A leucine on one of the target's helices sits amid several contacts with the starting binder, beside a stretch of strands and loops rich in lysine and arginine. The target is a DUF2299 domain-containing protein from the TACK group, and the binder is a nanobody, numbered here straight along its chain rather than by an antibody scheme. All structures and binding changes below are a computational model's predictions, not observations.

Target sequence: MNASRMRDNVERWLIHEGLKFEDIKNPENTFQILVKHAGPAGVPVEIFEPKAQQGVLVIGSKVNMKNNQIARYLGFSEDEKAKFEKKVADYCYTIQAINKNTTEDGKRKIGVYVVLDKEGNINQQELFDAMDRVSEMHEKTARFLMKTF

Starting nanobody: DVQLVESGGGLVQAGGSLRLSCAASGFTFRNYIMYWGRQAPGKGREWVSGIDGSGSVTAYASSVKGRFTISRDNAKNTLYLQMNNLKPEDTALYYCVKEKGDSDSFGDDSDDSNYWGQGTQVTVSS

Co-folded model of the target and the binder:
Amino acid sequence: MNASRMRDNVERWLIHEGLKFEDIKNPENTFQILVKHAGPAGVPVEIFEPKAQQGVLVIGSKVNMKNNQIARYLGFSEDEKAKFEKKVADYCYTIQAINKNTTEDGKRKIGVYVVLDKEGNINQQELFDAMDRVSEMHEKTARFLMKTF
Amino acid sequence: DVQLVESGGGLVQAGGSLRLSCAASGFTFRNYIMYWGRQAPGKGREWVSGIDGSGSVTAYASSVKGRFTISRDNAKNTLYLQMNNLKPEDTALYYCVKEKGDSDSFGDDSDDSNYWGQGTQVTVSS
């Protein structure tokens, strides 16, 4: 097992703050950690270092679309899907979130992310500030989706 | 490689029923939204029905709602379309569609188009 120094630091800081977390296997990342209940809203937050960009820490959260939103999405034309994706990306830009969307277990998820690129020199305060920001971005995006559907 | 193979089409009298199947391979079936589409002679492609990866959320075109039922069996990697009370206007080539995937890698987009099967012909006689 090749635990990165950054992974060990993140683990230590999460334990110090009394947060529960789990390791997630993803071959594209040197490590990936899920904190199921992070920030004031208790949202799931993922923390990872991409293998392609070692020394970079990515913090993010995936906003689940509700079943009625998914049902609407299933009936979108290709044009309507493209417009929806652009609307989401534009919104994420206004809240200064990096947007990457995925489909997991057949459910569309709207991902919002921040990147800490300090060549591995990231401290505890920077991590928790990013986690708080991601939690806020998650809630804002969830409200945006409710208004859009 | 992604493969979608439709079957179950044929000639049926109006009011009859058919069940279409789509055997999927080359991807993790349960992770993907799947659709049925159709194309009648001389017309463009029409979305018929869609289903989420779990099978719990479905949607239908108004022209088929109440008559057609989409379902999936994730253990068999198979998508189904049960077609009841068929009408001559249901005559078309029916094809299943795998919705485009997204990269698992942050910052990498590797699949940006839907994949379409070759289709199975349904002909409804009056």

Each mutant carries swaps in the nanobody and is compared with the parent, the best design so far.

## Phenylalanine in, phenylalanine out

What do Asn31Phe, Asp52Phe and Phe106Leu do together? In CDR1, Asn31 shares a backbone hydrogen bond with target Gly106. In CDR2, Asp52 forms a salt bridge with target Lys107, and in CDR3, Phe106 rests on target Phe48, Val58, Ile98, Tyr113 and Val115.

The mutant is predicted to bind far more weakly, and the model cannot place it reliably. Losing a charge pair and shrinking a hydrophobic anchor could both contribute.

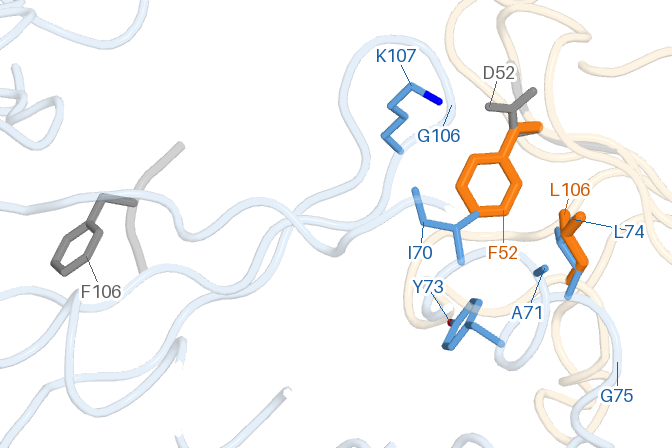
Phe106Leu and Asp52Phe are overlaid on the parent's pose near target Leu74 and Lys107, with old side chains gray, new ones orange and target residues blue. Throughout, dashed lines are the polar contacts of just the one model drawn; the text counts only contacts that most of the models share.

## A tyrosine's hydroxyl

How does Tyr35Phe fare with Ser103Gln? Tyr35, in CDR1, lies against target Leu74 and hydrogen-bonds to Lys81, while Ser103, in CDR3, only grazes target Lys100.

Predicted binding drops sharply. Neither new residue keeps a stable contact. Phenylalanine lacks the hydroxyl that reaches the lysine, which is a plausible cause, though not an isolated one.

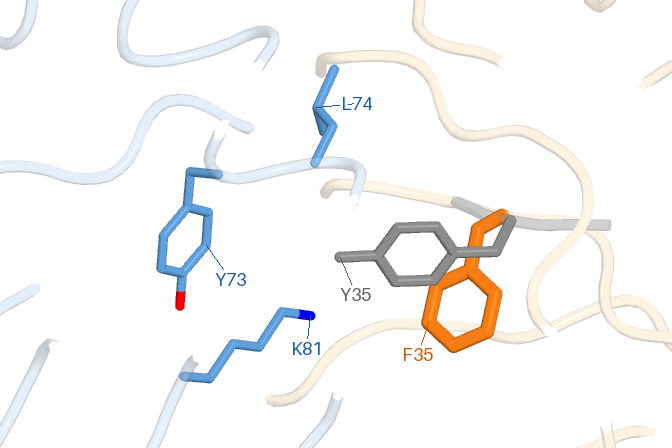
Tyr35Phe is shown with target Tyr73, Leu74 and Lys81.

## Tyrosine at position 52

Can tyrosine stand in for aspartate when Asp52Tyr accompanies Ser103Glu? Asp52 pairs with target Lys107, and Ser103 brushes target Lys100.

These swaps are predicted to impair binding severely, leaving no trustworthy pose. Tyrosine can hydrogen-bond, but it is bulky and neutral, so it probably cannot replace the salt bridge.

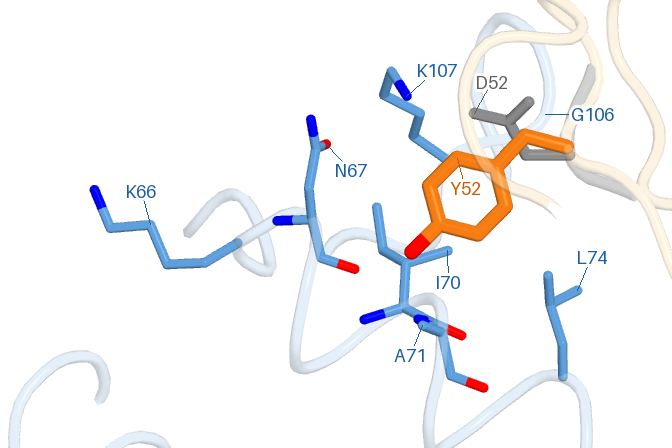
Asp52Tyr is overlaid on the parent's pose near target Ile70, Leu74 and Lys107.

## Moving an acid between loops

What follows from Ser56Glu and Asp102Tyr? Ser56, in CDR2, scarcely reaches target Lys107. Asp102, in CDR3, contacts target Thr102, hydrogen-bonds to the Thr103 backbone and pairs with Arg108.

The mutant is predicted to bind more tightly and becomes the parent. Glu56 forms a salt bridge with target Lys107 and a hydrogen bond with Asn67. Tyr102 spreads over target Asn101, Thr102 and Arg108, hydrogen-bonding to the arginine. Extra reach and a broader packing surface may both help.

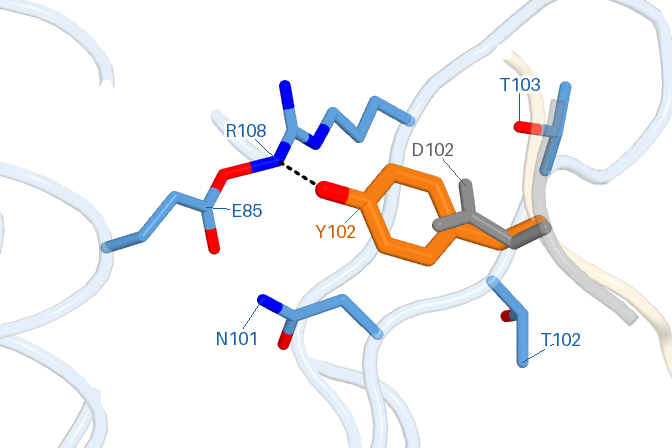
Asp102Tyr is shown with target Asn101, Thr102 and Arg108.

## Two tyrosines and an amide

How do Asn31Tyr, Ile51Tyr and Glu99Asn combine? Asn31 now just skims the target loop around Gly106, and Ile51, in CDR2, skims target Leu74. Glu99, in CDR3, hydrogen-bonds to target Tyr73 and pairs with Lys81.

A large loss of binding is predicted, with no dependable pose. Asparagine is shorter than glutamate and uncharged, so it may miss those partners, but the added rings could also crowd the interface.

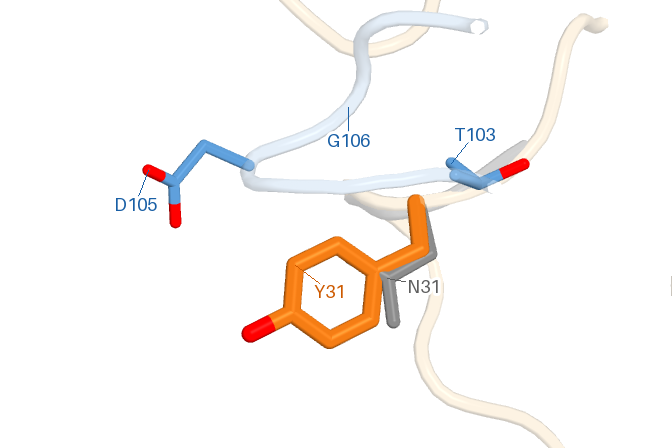
Asn31Tyr is overlaid on the parent's pose near target Thr103, Asp105 and Gly106.

## Greasier side chains in CDR3

Can Glu99Met and Tyr102Trp substitute packing for polar bonds? Glu99 engages target Tyr73 and Lys81, and Tyr102 covers target Asn101, Thr102 and Arg108.

The pair is predicted to impair binding. Met99 still touches the same partners, and Trp102 extends to target Lys109 and Ile110, but their polar bonds vanish, as do the binder's Tyr35 contacts. The added packing apparently does not compensate.

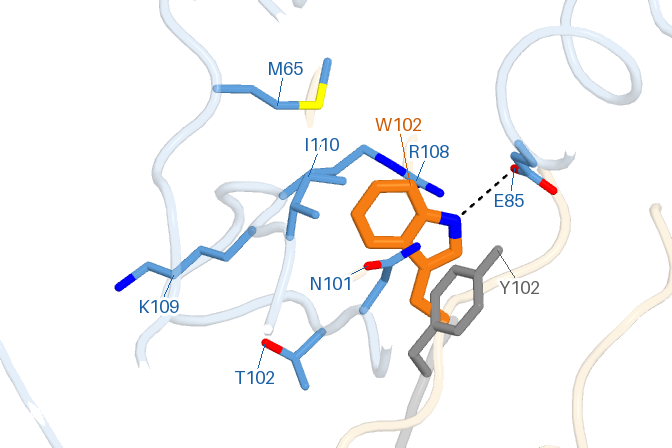
Tyr102Trp is shown with target Arg108, Lys109 and Ile110.

## Valine and arginine

What about Ile33Val with Ser54Arg? Ile33, in CDR1, leans on target Tyr73 and Leu74, and Ser54, in CDR2, hydrogen-bonds to target Lys107.

The model predicts much weaker binding. Val33 loses target Tyr73, while Arg54 leaves Lys107 to pair with target Asp105. The binder's Glu56 and Glu99 also lose hydrogen bonds, suggesting that the new salt bridge comes with a poorer overall fit.

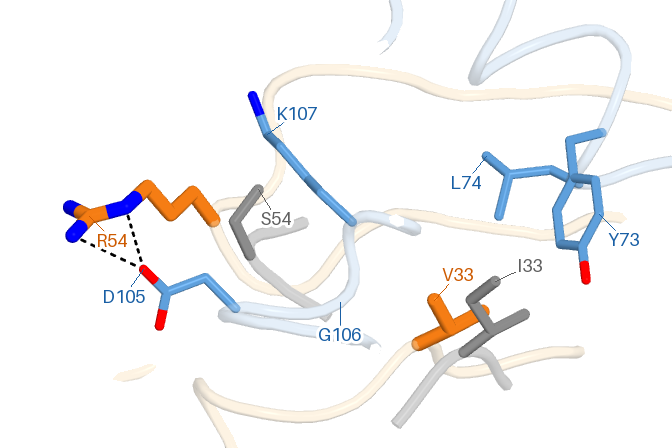
Ile33Val and Ser54Arg are shown with target Tyr73, Leu74, Asp105 and Lys107.

## A ring against the helix

Is there room for Val57Phe and Asp108Glu? Val57, in CDR2, nestles against target Asn67, Ile70 and Ala71. Asp108, in CDR3, makes a backbone hydrogen bond with target Lys100.

This mutant is predicted to bind far more weakly. Phe57 loses target Ala71, Glu108 hardly meets Lys100, and the binder's Tyr35 slips off target Leu74. The ring may be too large to sit close to the helix.

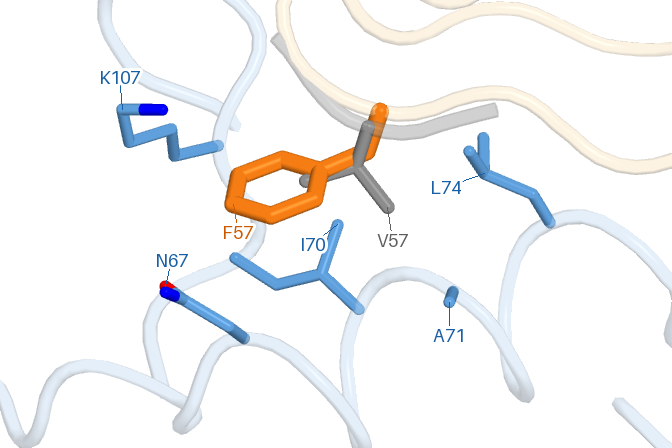
Val57Phe is shown with target Asn67, Ile70 and Ala71.

## Shuffling serines and charges

What comes of Arg30Ser, Asp108Ser and Ser110Asp? Arg30, in CDR1, grazes target Gly106. Asp108 has its backbone bond with target Lys100, and Ser110, in CDR3, has no lasting contact.

Together they are predicted to improve binding, and all three are kept. Ser108 preserves the backbone bond, and Asp110 gains a salt bridge with target Lys100. The acid seems better placed here, although removing an arginine near a basic surface could also help.

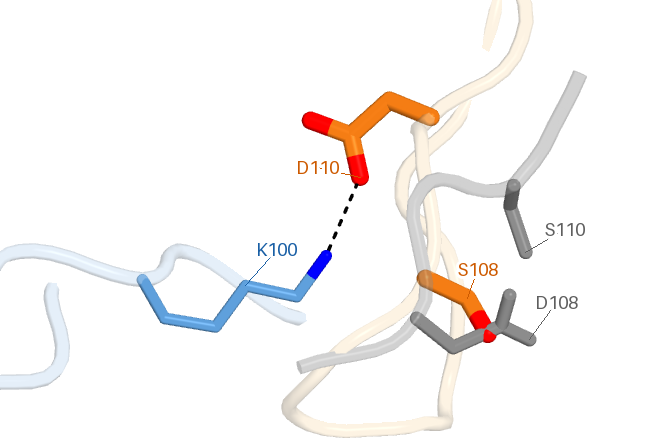
Asp108Ser and Ser110Asp are shown with target Lys100.

## Leucine at position 52

How do Asp52Leu and Thr58Ala fare? Asp52 pairs with target Lys107, while Thr58, in CDR2, lightly touches target Ala71 and Leu74.

Predicted binding falls steeply. Leu52 lies against target Ile70 and Lys107 without a salt bridge, and Ala58 stays marginal. Leucine is close to aspartate in size, so the missing charge is the likeliest link to the phenylalanine and tyrosine results.

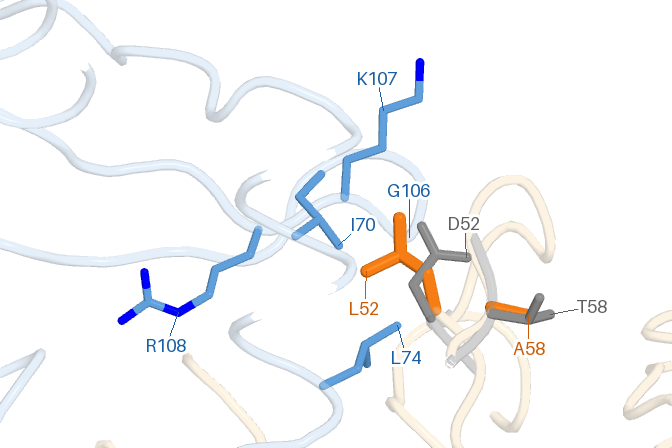
Asp52Leu and Thr58Ala are shown with target Ile70, Leu74 and Lys107.

## Aspartate and valine in CDR3

What happens with Ser103Asp and Phe106Val? Ser103 skims the target strand around Lys100, and Phe106 sits on target Phe48, Val58, Lys100 and Tyr113.

The mutant is predicted to bind more weakly. Asp103 remains peripheral, Val106 finds no stable contact, and the binder's Ser108 and Asp110 release target Lys100. The large ring probably holds this part of the loop down.

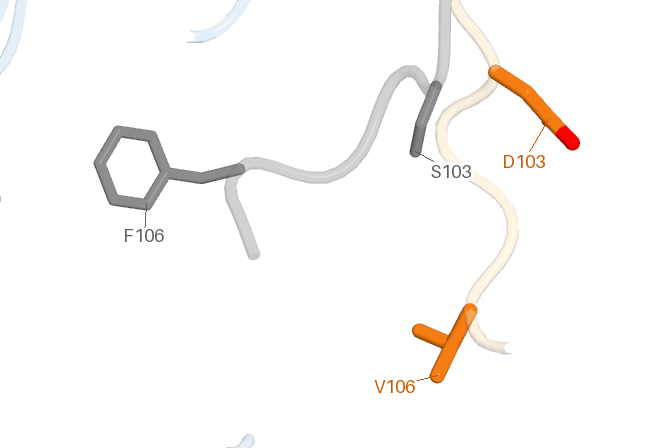
Phe106Val and Ser103Asp are shown with the parent overlaid on the mutant's pose, with no target residue near enough to draw.

## Aromatics for charges

Does the interface accept Glu56Trp with Lys100Tyr? Glu56 bonds to target Asn67 and Lys107, and the binder's own Lys100, in CDR3, makes a backbone hydrogen bond with target Arg108.

The swaps are predicted to impair binding greatly, and no reliable pose emerges. Tryptophan cannot supply glutamate's salt bridge, but without a pose the cause stays uncertain.

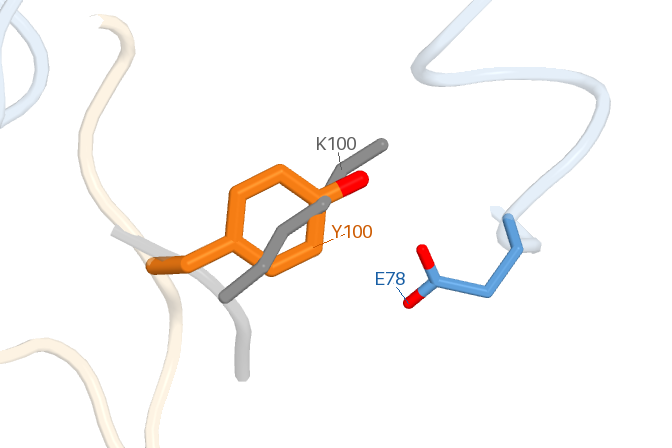
Lys100Tyr is shown with target Glu78.

## Two free positions

What do Gly107Phe and Asp111Glu change? Neither of the original CDR3 residues touches the target consistently.

Tighter binding is predicted, making this the new parent. Phe107 settles on target Pro50 and Gln53, and the binder's Phe106 regains target Val115. Glu111 stays free. Rings stack well on proline, so an enlarged hydrophobic contact is the likely reason, though the swaps are not tested separately.

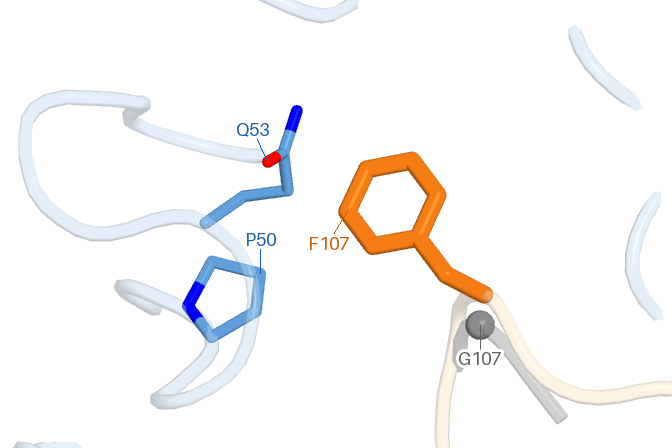
Gly107Phe is shown with target Pro50 and Gln53.

## Aspartate and methionine

How does Ser54Asp do with Tyr102Met? Ser54 hydrogen-bonds to target Lys107 and, backbone to backbone, to Gly106. Tyr102 now hydrogen-bonds to target Glu85 as well as Arg108.

The combination is predicted to impair binding. Asp54 pairs with target Lys107 but loses the backbone bond. Met102 keeps the packing without the hydrogen bonds. Another salt bridge to that lysine seemingly cannot cover these losses.

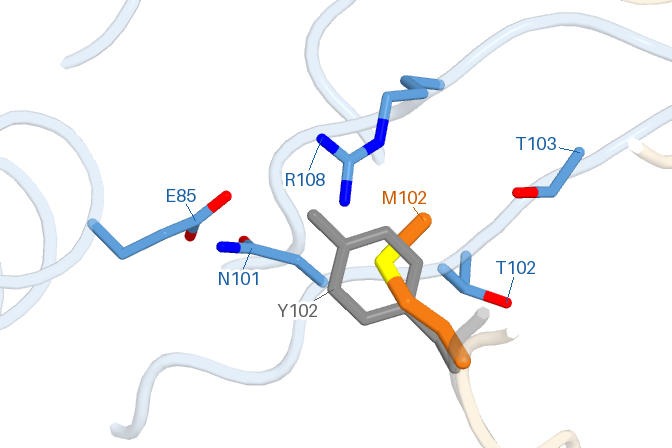
Tyr102Met is shown with target Glu85, Thr102 and Arg108.

## Two serines enlarged

Where do Ser54Gln and Ser103Trp lead? Ser54 holds target Gly106 and Lys107, whereas Ser103 only brushes target Lys100.

The mutant is predicted to bind much more weakly. Gln54 shifts to target Asp105, and Trp103 merely grazes target Thr102. As with arginine, a longer residue at 54 appears to disturb the close fit against the target loop.

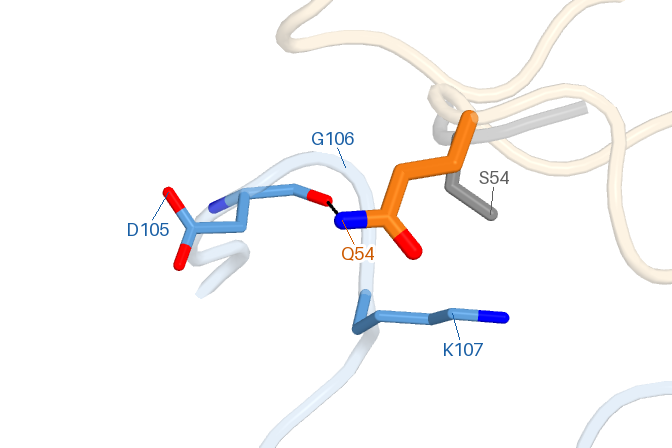
Ser54Gln is shown with target Asp105, Gly106 and Lys107.

## Three hydrophobic swaps

What results from Asn31Leu, Ala59Phe and Tyr102Leu? Asn31 skims target Thr103 and Gly106, and Ala59, in CDR2, touches target Leu74. Tyr102 packs along the target strand and bonds to Glu85 and Arg108.

Weaker binding is predicted. Leu31 stays marginal, and Leu102 packs without hydrogen bonds. Phe59 covers target Leu74 and Gly75, while the binder's framework Trp47 loses both, suggesting that one ring displaces the other.

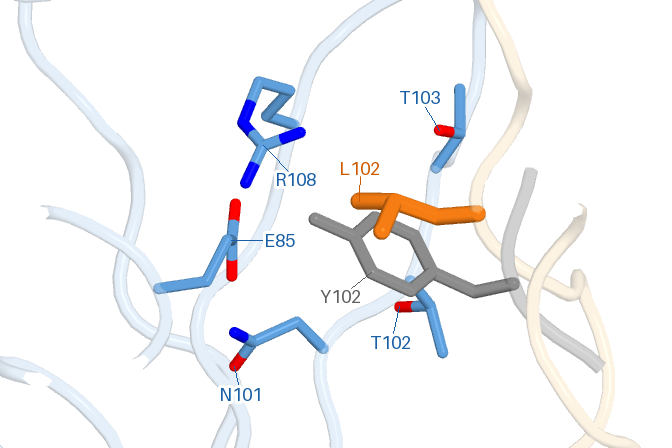
Tyr102Leu is shown with target Glu85, Thr102 and Arg108.

## Tyrosines in CDR2

Can CDR2 carry Ser54Tyr and Val57Tyr? Ser54 bonds to target Gly106 and Lys107, and Val57 fits against target Asn67, Ile70 and Ala71.

They are predicted to impair binding heavily. Tyr54 moves to target Asp105, and Tyr57 hydrogen-bonds to target Asn67 but loses Ala71. The binder's Tyr35 and Trp47 both leave target Leu74, so the bulk probably pushes the nanobody off the helix.

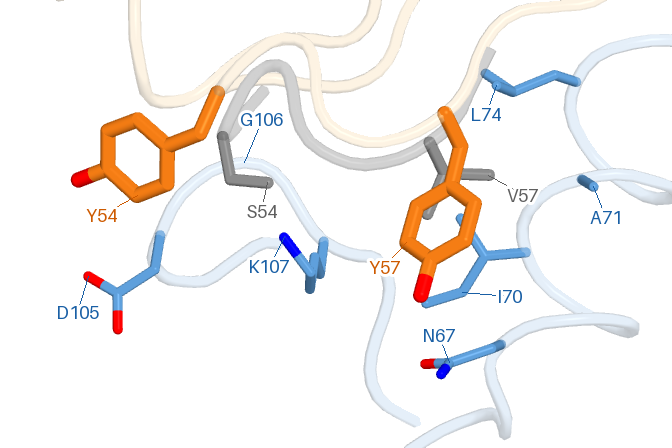
Val57Tyr and Ser54Tyr are shown with target Asn67, Ile70, Asp105 and Lys107.

## A shorter acid and a tryptophan

What is the effect of Glu56Asp with Asp110Trp? Glu56 spans target Asn67 and Lys107, and Asp110 pairs with target Lys100.

The mutant is predicted to bind far more weakly. Asp56 keeps its salt bridge but misses target Asn67, and Trp110 finds no steady partner. Lost reach and lost charge may both matter. The binder's Trp47 also leaves target Leu74, which the local changes do not explain.

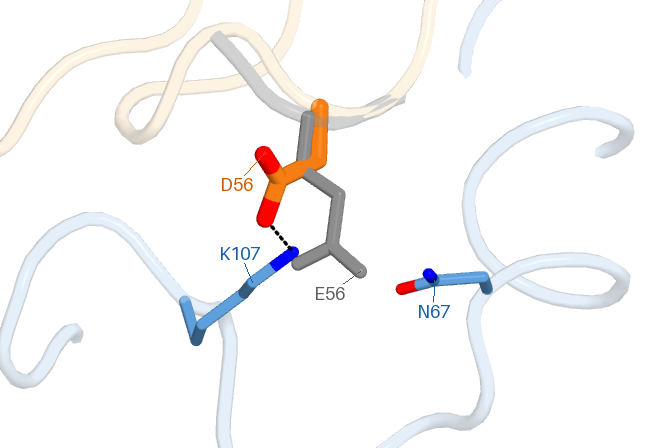
Glu56Asp is shown with target Asn67 and Lys107.

## What the target asks of a binder

The best design carries Arg30Ser, Ser56Glu, Asp102Tyr, Gly107Phe, Asp108Ser, Ser110Asp and Asp111Glu. It is predicted to bind far more tightly than the starting nanobody, with a confidently modelled interface.

Final sequence: DVQLVESGGGLVQAGGSLRLSCAASGFTFSNYIMYWGRQAPGKGREWVSGIDGSGEVTAYASSVKGRFTISRDNAKNTLYLQMNNLKPEDTALYYCVKEKGYSDSFFSDDEDSNYWGQGTQVTVSS

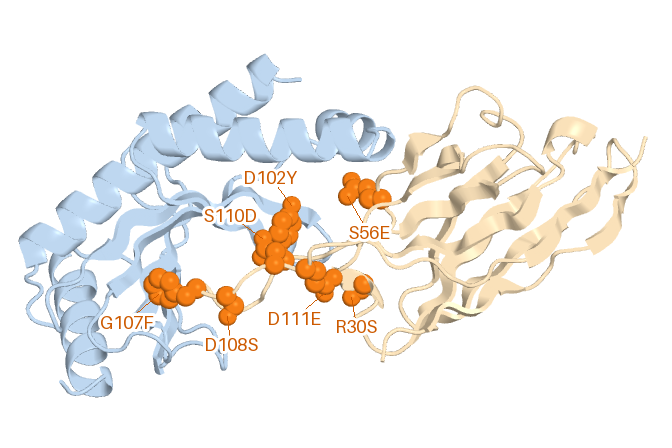
The final complex is shown with the target pale blue, the binder pale orange and side chains that differ from the start as orange spheres.

Because the swaps always come in groups, single-position lessons are inferences. The predictions favor acids that reach the target's lysines: Asp52 and Glu56 for Lys107, Glu99 for Lys81, and Asp110 for Lys100. They favor enclosing target Leu74 with Ile33, Tyr35, Trp47 and a small Ala59, with compact Val57 against the helix and Ser54 against the target loop.

In CDR3, they favor aromatic rings. Phe106 covers the target's hydrophobic strands, Phe107 lies on target Pro50, and Tyr102 both packs and hydrogen-bonds to target Glu85 and Arg108. They disfavor bulk at binder positions 54, 57 and 59, smaller residues at 106, and trading salt bridges or hydrogen bonds for packing alone.